Swapping residues in a minibinder for a Pleosporales Apple domain-containing protein

Target sequence: MIASTFLLTAFAAFATAIPTSNVLSPRAGGPAAKPIPTTCTVSSPAYPTDTADATYQPADSTKDALVYYAYYSLDTDKTQLQKQCLEQCYGLGVTPPCVAAYWADNLVVPAGYYGGAGGNLATGCLMYNRTLETTDFVKATDGHATDAYVGDIKCPS

Starting binder sequence: IEEEMDAEDRRLYRRLQELLANQEDGEFDDEIEDLFAELIKRAAKRGSARLDNYIFEMMLSWAQANGVPLRAQ

In silico complex, binder last:
């Protein structure tokens, strides 16, 4: 006998369709940065190391996997931004999921970002729905893509 | 820089300045970002590189100072 029929509290909102409560007051327009669980691993993939003084950026061919990107002032705290970039990738909530994040200073802002002409140098975070391989990188112009970092996030299935 | 603004640019820019002067704890973040984007887009469409760059750098400085992760584009 199921006495739960009286419970009309079946608005037991275990209903997975409940909207998040964050809609009313987003401080920021970007994805929420979420702590990466200790059951996940973050590794540094095959960022090229074959030329000591060169810096590298993702090739144009990676654009099909690019699921989010943002640019920041050059005065941004690099350590904090690297962490934020990884955590925003983890928190992005897209399908296929974001699994790699690339961060660097002195990236060229692309034409069309906020409708502008682009060409400014900025700190950037680029987020991908696949891992990047060494062949996904190209040598950057001298002085561009400095202090670059890429991290792969691998979580148990 | 106002010499590169038309009348609508000046209207938008004054509204932006008003919001920036009165903002509290992200209350106007969405409208501020929309105004930045509109001004940048208008400047780029006219080829006004000086205005485009000026407003864009102001937007980046605002986002950094206020901890605003800018929207996906």
């Amino acid at each position: 006998m199921i006495a739960s029929t009286f419970l009309l509290t079946a608005f037991a909102a275990f209903a997975t369709a409940i909207p998040t409560s964050n809609v009313l007051s987003p401080r920021a327009g970007g994805p929420a940065a979420k702590p990466i669980p200790t059951t996940c691993t973050v590794s540094s993939p095959a960022y090229p190391t074959d030329t000591a003084d060169a810096t590298y950026q993702p090739a144009d061919s990676t654009k099909d996997a690019l699921v989010y990107y943002a640019y920041y002032s050059l005065d941004t705290d690099k350590t904090q931004l690297q962490k934020q970039c990884l955590e925003q990738c983890y928190g992005l909530g897209v399908t296929p999921p974001c699994v790699a994040a690339y961060w660097a200073d002195n990236l060229v802002v692309p034409a069309g970002y906020y409708g502008g002409a682009g060409g400014n140098l900025a700190t950037g975070c680029l987020m991908y729905n696949r891992t990047l391989e060494t062949t996904d990188f190209v040598k950057a112009t001298d002085g561009h893509a400095t202090d670059a970092y890429v991290g792969d996030i691998k979580c148990p299935s | 820089i106002e010499e590169e603004m038309d009348a609508e640019d000046r209207r938008l820019y004054r509204r932006l300045q008003e919001l920036l002067a009165n903002q509290e704890d992200g209350e106007f973040d969405d409208e501020i970002e929309d105004l930045f984007a509109e001004l940048i887009k208008r400047a780029a469409k006219r080829g006004s590189a000086r205005l485009d760059n000026y407003i864009f750098e102001m937007m980046l400085s605002w986002a950094q100072a206020n901890g605003v992760p800018l929207r996906a584009q």

The site spans strand residues such as the target's Tyr68 and Tyr71 and loops around its Gly29, Ser73 and Tyr114, the last followed by a glycine-rich stretch. The 73-residue binder meets it with helices 2 and 3 and a C-terminal tail. All structures and outcomes here come from prediction, and none from experiment. Each candidate carries swaps in the binder and is compared with the baseline, the best design so far.

1. Q: How does I40A/A72S compare with the starting binder? A: It ranks lower. In the baseline, binder Ile40 in helix 2 packs on target Tyr114, and Ala72 in the tail lies against target Tyr68. The candidate has no reliable pose. Shortening Ile40 may remove nonpolar cover from the tyrosine ring, but the two swaps cannot be judged separately.

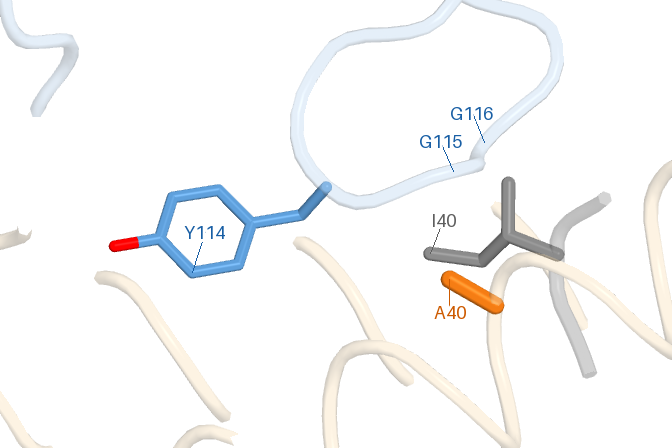
I40A beside target Tyr114, Gly115 and Gly116, with the old side chain gray, the new one orange and the target's residues blue. Each close-up shows one of several predicted models, with close polar atoms joined by dashes; the description keeps to bonds found in a majority of the models.

2. Q: What does I40T/F56Y/A72V do? A: The modelled interface deteriorates, and the binder's placement becomes uncertain. Binder Phe56 in helix 3 had rested on target Val109, Tyr113 and Asn120. Tyrosine adds a hydroxyl there, threonine makes position 40 smaller and more polar, and valine enlarges position 72. Any of these could disturb the packing.

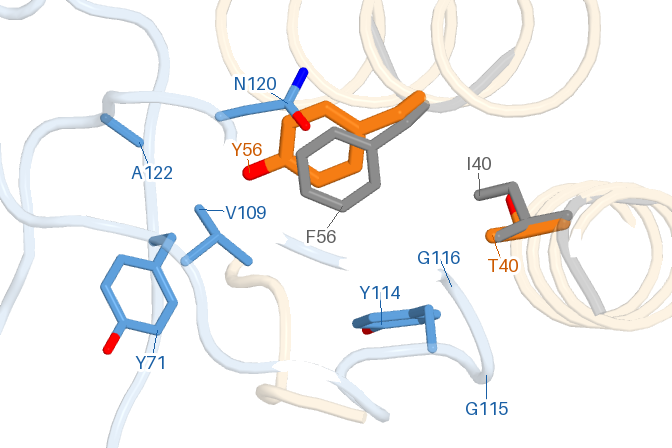
F56Y and I40T, overlaid on the earlier pose, near target Val109, Tyr114 and Asn120.

3. Q: How does D52L/Q73F fare? A: It ranks far worse, with no dependable pose. Binder Asp52 in helix 3 had hydrogen-bonded to the backbone of target Ala117, which a leucine side chain cannot do. The binder's terminal Gln73 had packed on target Tyr113 and Tyr114, where a rigid ring may fit poorly.

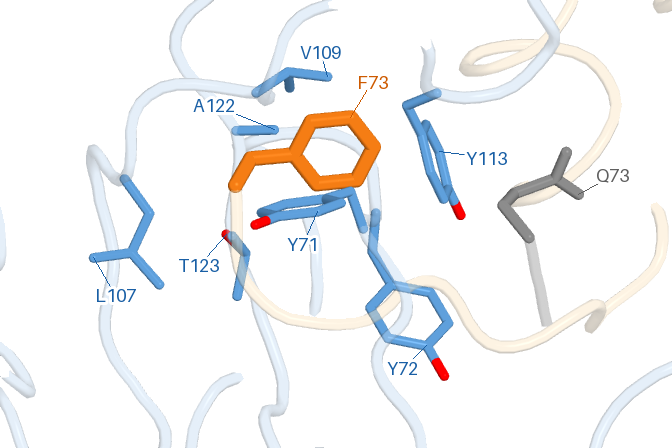
Q73F, overlaid on the earlier pose, near target Tyr71, Val109 and Tyr113.

4. Q: What follows from A37I/L60I? A: Predicted affinity falls. Binder Ala37 in helix 2 only grazes target Tyr114 in the baseline, while Leu60 in helix 3 packs on target Ser73. Both swaps put a branch close to the backbone, which helices tend to accommodate less well. Without a trustworthy pose, that explanation stays tentative.

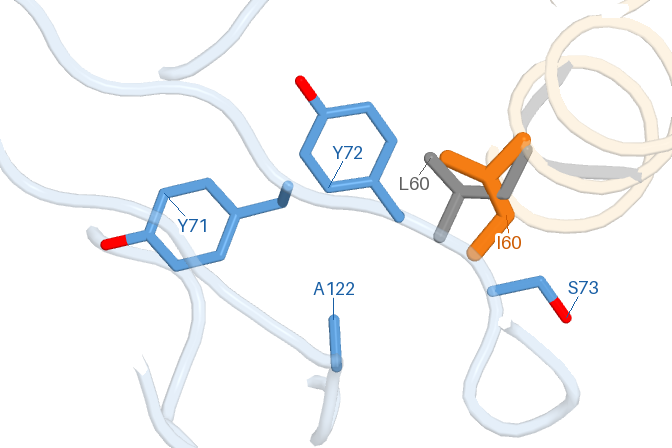
L60I, overlaid on the earlier pose, near target Tyr71, Tyr72 and Ser73.

5. Q: Where does D25P/A37W rank? A: Far lower, and the model settles on no clear arrangement. Binder Asp25, in a loop, had only brushed target Arg27, as Ala37 had target Tyr114. Such light contacts do not explain the result, though proline could distort the loop or tryptophan crowd its neighbours.

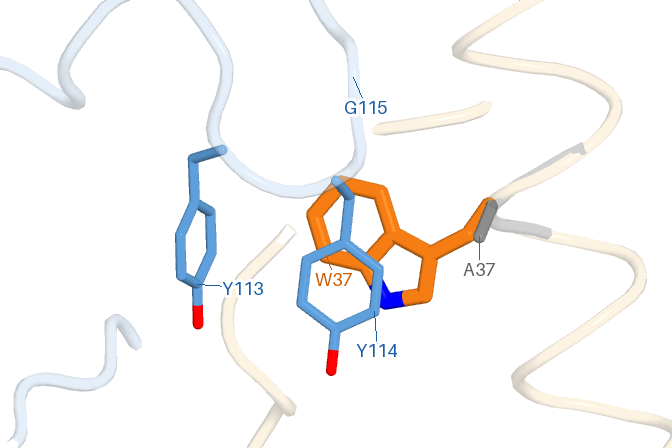
A37W, overlaid on the earlier pose, near target Tyr113, Tyr114 and Gly115.

6. Q: What happens with P69Q/A72S in the tail? A: The candidate is predicted to bind far better and becomes the baseline. Binder Pro69 had packed on target Ala28 and made backbone hydrogen bonds with target Gly29 and Gly30. Gln69 packs on those glycines and hydrogen-bonds to target Tyr72 and Gln88. Binder Ser72 keeps alanine's contact with target Tyr68, and adds packing on target Tyr69 and a hydrogen bond to its backbone. Polar groups seem to help fasten the tail along this strand, although A72S also appears in the lower-ranked candidate 1 and cannot take the credit alone.

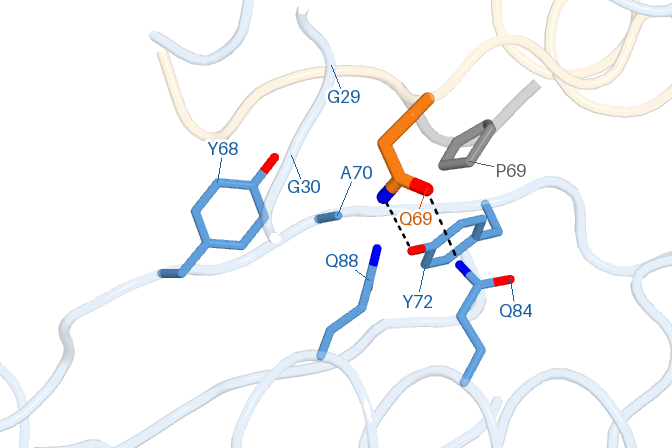
P69Q among target Gly29, Gly30, Tyr68, Tyr72 and Gln88.

7. Q: What is the effect of A37R/R71I? A: The ranking is essentially unchanged, so the baseline stays. Binder Arg37 packs on target Tyr114, as Ala37 now does in the baseline. In the tail, Ile71 adds packing on target Tyr68 and retains the hydrogen bonds Arg71 made to target Tyr113 and Tyr114. Those use the binder's backbone, which may be why such a different side chain is tolerated.

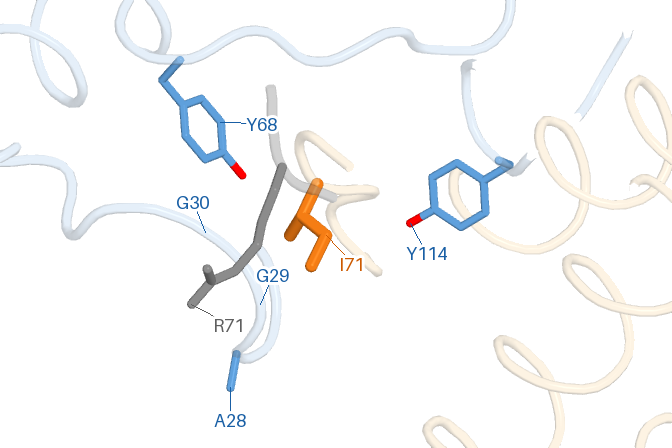
R71I near target Gly29, Tyr68 and Tyr114.

8. Q: How does A49R/D52Y in helix 3 compare? A: The modelled interface improves, and both swaps are carried forward. Binder Ala49 had no lasting contact, whereas Arg49 hydrogen-bonds to the backbone of target Gly118. Binder Tyr52 gives up aspartate's bond to target Ala117, but packs on target Gly116, Gly118 and Asn120 and hydrogen-bonds to Asn120 and the Gly118 backbone. Glycines leave the main chain exposed, which plausibly suits a flat ring and long hydrogen-bond donors. Elsewhere, binder Lys41 gains packing on target Gly115, and binder Gln69 on target Tyr68.

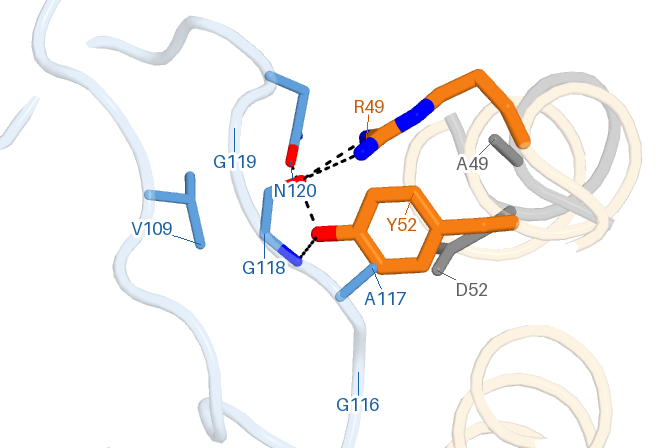
D52Y and A49R beside target Gly116, Gly118 and Asn120.

9. Q: What comes of E33V/R71K? A: It ranks far worse and cannot be placed with confidence. Binder Glu33 in helix 2 had both packed on and hydrogen-bonded to target Tyr114, and valine cannot supply that bond. Lysine keeps the charge at position 71, which has already tolerated isoleucine, so E33V is the likelier cause, though it is not tested alone.

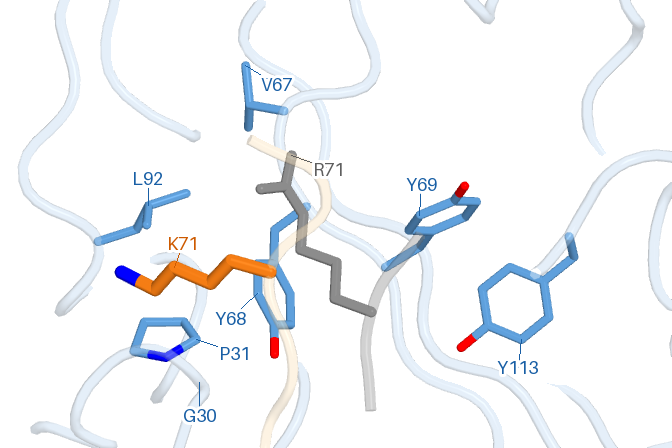
R71K, overlaid on the earlier pose, near target Pro31, Tyr68 and Tyr113.

10. Q: How does Q23M/S72T perform? A: Predicted affinity falls sharply, and no convincing pose emerges. Binder Gln23, in a loop, had no persistent target contact, while Ser72 packed on target Tyr69. Threonine keeps the hydroxyl but adds a methyl group, perhaps too much so close to the strand. An indirect effect of Met23 remains possible.

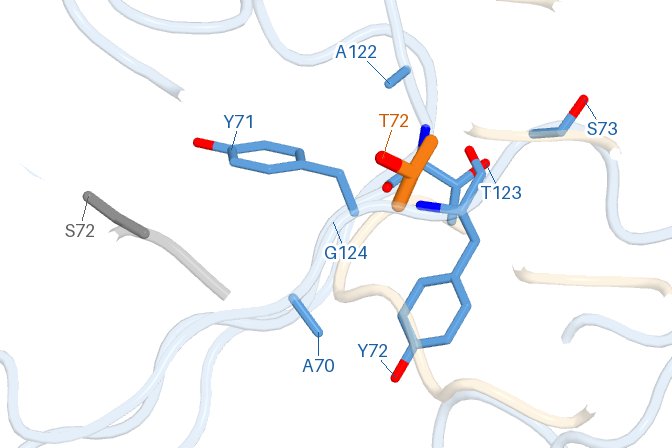
S72T, overlaid on the earlier pose, near target Ala70, Tyr71 and Tyr72.

11. Q: What does A44S/Y52D give? A: A candidate that ranks lower. Binder Asp52 regains its hydrogen bond to the target Ala117 backbone, but tyrosine's contacts with target Gly116, Gly118 and Asn120 disappear. In helix 2, Ser44 keeps alanine's packing on target Gly116 and loses that on Ala117. A new hydrogen bond from binder Glu57 to target Asn120 does not make up the difference. Together with candidate 8, this suggests that tyrosine suits position 52 better than aspartate.

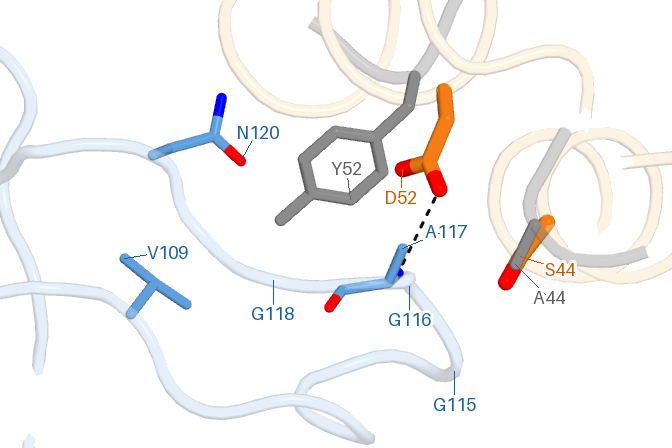
Y52D and A44S beside target Gly116, Ala117, Gly118 and Asn120.

12. Q: What is the result of Q69L/S72A? A: The modelled interface deteriorates greatly, leaving the pose unresolved. Binder Gln69 had packed on target Gly30 and Tyr68, and Ser72 on target Tyr69. Neither replacement side chain can hydrogen-bond, so the result fits the idea from candidate 6 that the tail benefits from polar groups, without showing which matters more.

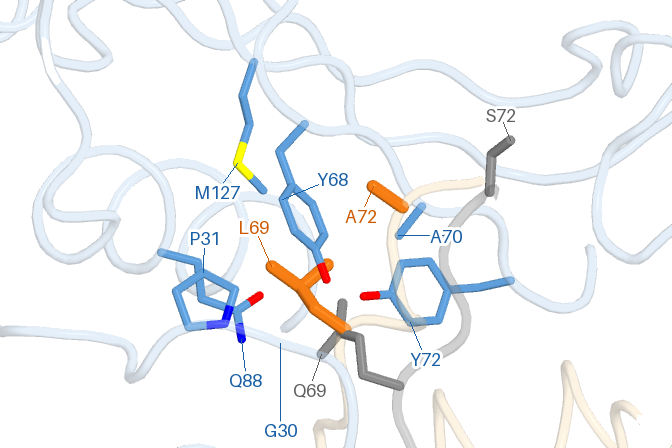
Q69L and S72A near target Gly30, Tyr68, Tyr72 and Gln88.

13. Q: How does I40K/K41A/Q64P rank? A: Far lower, with no credible docking arrangement. Binder Ile40 had packed on target Tyr114 and Lys41 on target Gly115, while Gln64 only skimmed target Ser73. The swaps put a charge at a nonpolar contact, shorten its neighbour and insert a helix-breaking proline into helix 3. Each is a plausible cause.

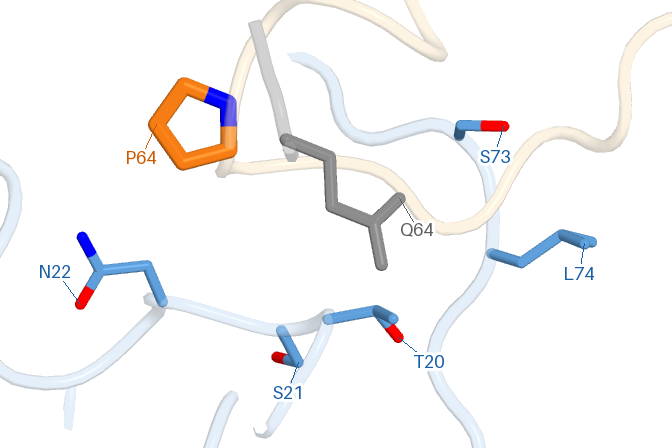
Q64P, overlaid on the earlier pose, near target Asn22, Ser73 and Leu74.

14. Q: What happens with A37G/A44S/N66F? A: It is predicted to bind better and becomes the baseline. The pose shifts. Binder Ser44 keeps alanine's packing on target Gly116 and Ala117 and adds a hydrogen bond to the Ala117 backbone. Binder Gly37 only grazes target Tyr114, where alanine packed, and Phe66 in helix 3, like the asparagine before it, has no steady contact. Binder Gln69 gains a hydrogen bond to target Tyr68, while Tyr52 loses its packing on target Gly116 and Gly118. Serine's new bond may help, but it is absent in candidate 11 and so seems to depend on the surrounding residues or the pose.

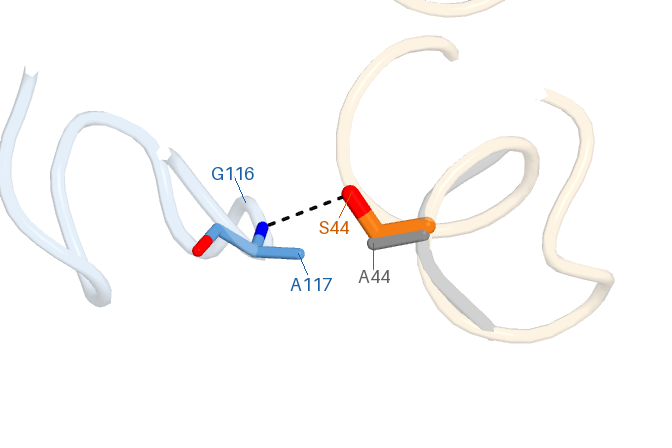
A44S beside target Gly116 and Ala117, with the old binder overlaid on the new pose.

15. Q: What does Y52P/R71D do? A: Predicted affinity falls steeply, and the pose is no longer well defined. Binder Tyr52 had hydrogen-bonded to target Gly118 and Asn120, and proline both removes the hydroxyl and may strain helix 3. Aspartate shortens position 71 and reverses its charge, where arginine had packed on target Tyr114.

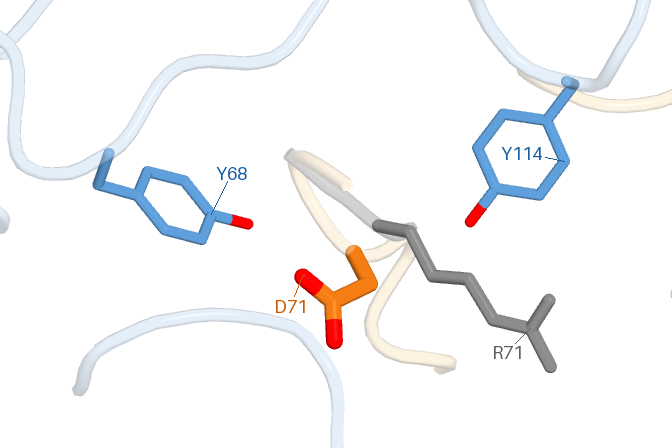
R71D near target Tyr68 and Tyr114.

16. Q: How does F56R/L60W/R71H fare? A: It ranks far worse, without a secure placement. Binder Phe56 had packed on target Val109 and Tyr113, and Leu60 on target Tyr71, Tyr72 and Ser73. A charge at the first spot and a bulky ring at the second could unseat helix 3. Histidine also alters position 71 beside target Tyr114, so the cause is not isolated.

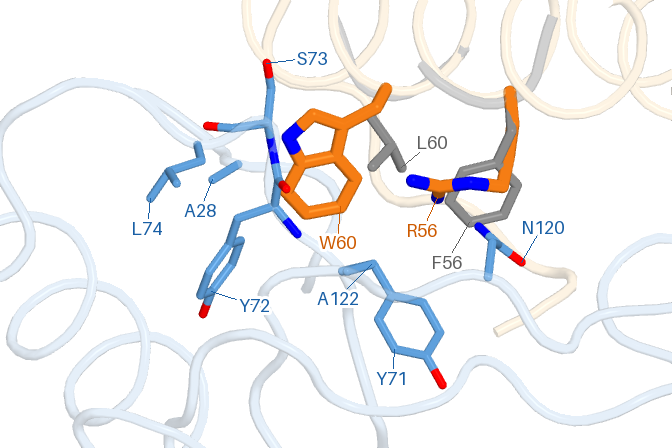
F56R and L60W, overlaid on the earlier pose, near target Tyr71, Ser73 and Asn120.

17. Q: What about K41F/F56L/R71V? A: The candidate is predicted to bind far worse, and its position on the target is uncertain. Leucine keeps binder position 56 nonpolar but lacks the flat ring that met target Val109 and Tyr113, so shape may matter there. The swaps also replace the long, flexible binder side chains lying against target Gly115 and Tyr114, which could matter as much.

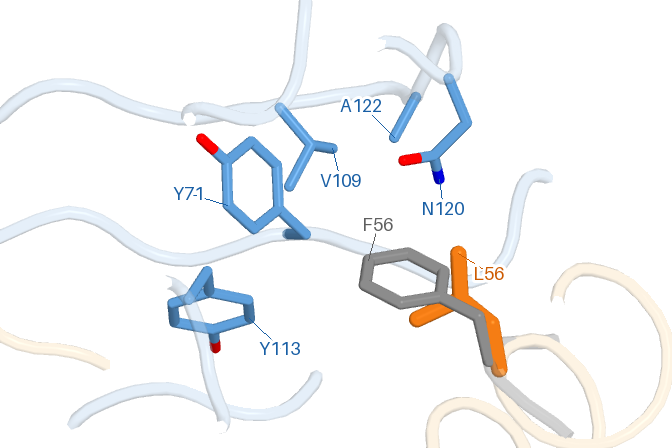
F56L, overlaid on the earlier pose, near target Tyr71, Val109 and Tyr113.

18. Q: Where does F56D/L70N rank? A: Far lower, with no pose to rely on. Binder Leu70 in the tail had packed on target Tyr114 while its backbone hydrogen-bonded to target Gly29 and Tyr68. Asparagine could keep those bonds but offers less nonpolar surface, and aspartate brings a charge to the patch at target Val109. Weakened hydrophobic packing is the likely explanation.

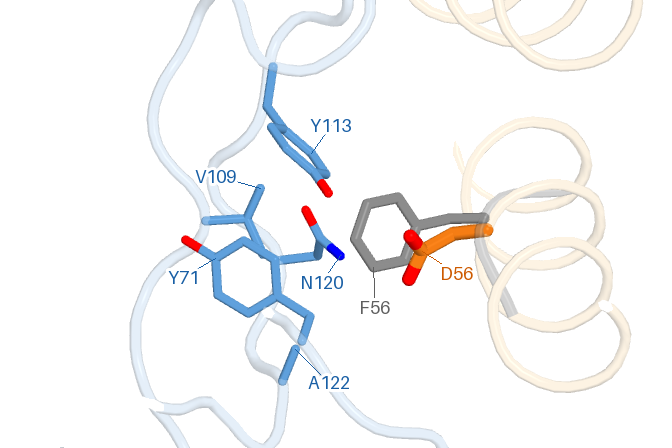
F56D, overlaid on the earlier pose, near target Val109, Tyr113 and Asn120.

The best design is candidate 14, carrying A37G/A44S/A49R/D52Y/N66F/P69Q/A72S. It ranks far higher than the starting binder, and its interface is predicted with confidence.

Final binder sequence: IEEEMDAEDRRLYRRLQELLANQEDGEFDDEIEDLFGELIKRASKRGSRRLYNYIFEMMLSWAQAFGVQLRSQ

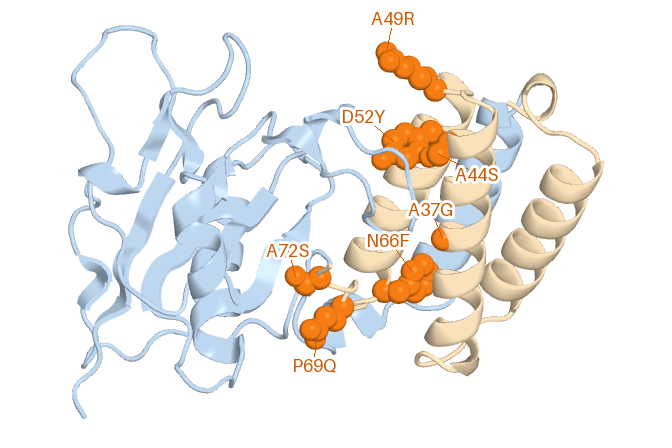
The whole final complex, with the target pale blue, the binder pale orange and the side chains that differ from the start as orange spheres.

The predictions favor a binder that surrounds target Tyr114, with nonpolar packing from Ile40, Met59 and Leu70 and a hydrogen bond from Glu33. In helix 3, they favor Phe56 against target Val109 and Tyr113, and Leu60 against target Tyr71 to Ser73, with binder Ser61 and Gln64 hydrogen-bonding to that serine. Along the target's glycine-rich loop, the preferred binder has Lys41 packing on the loop and Ser44 and Tyr52 hydrogen-bonding to its backbone, with Tyr52 also reaching target Asn120.

In the tail, the predictions favor polar Gln69 and small, polar Ser72 against target Tyr68 and Tyr69, the pair behind the largest gain. Binder positions 70, 71 and 73 contribute backbone hydrogen bonds. Positions 37 and 71 tolerate at least one very different pair of side chains, and Arg49 and Phe66 are carried along without steady contacts in the final model.

The predictions disfavor candidates that add prolines to helix 3, put smaller or charged residues at the main nonpolar contacts, replace Phe56, or strip the polar groups from positions 69 and 72. Since every candidate combines swaps, these preferences are inferences from combinations rather than verdicts on single residues.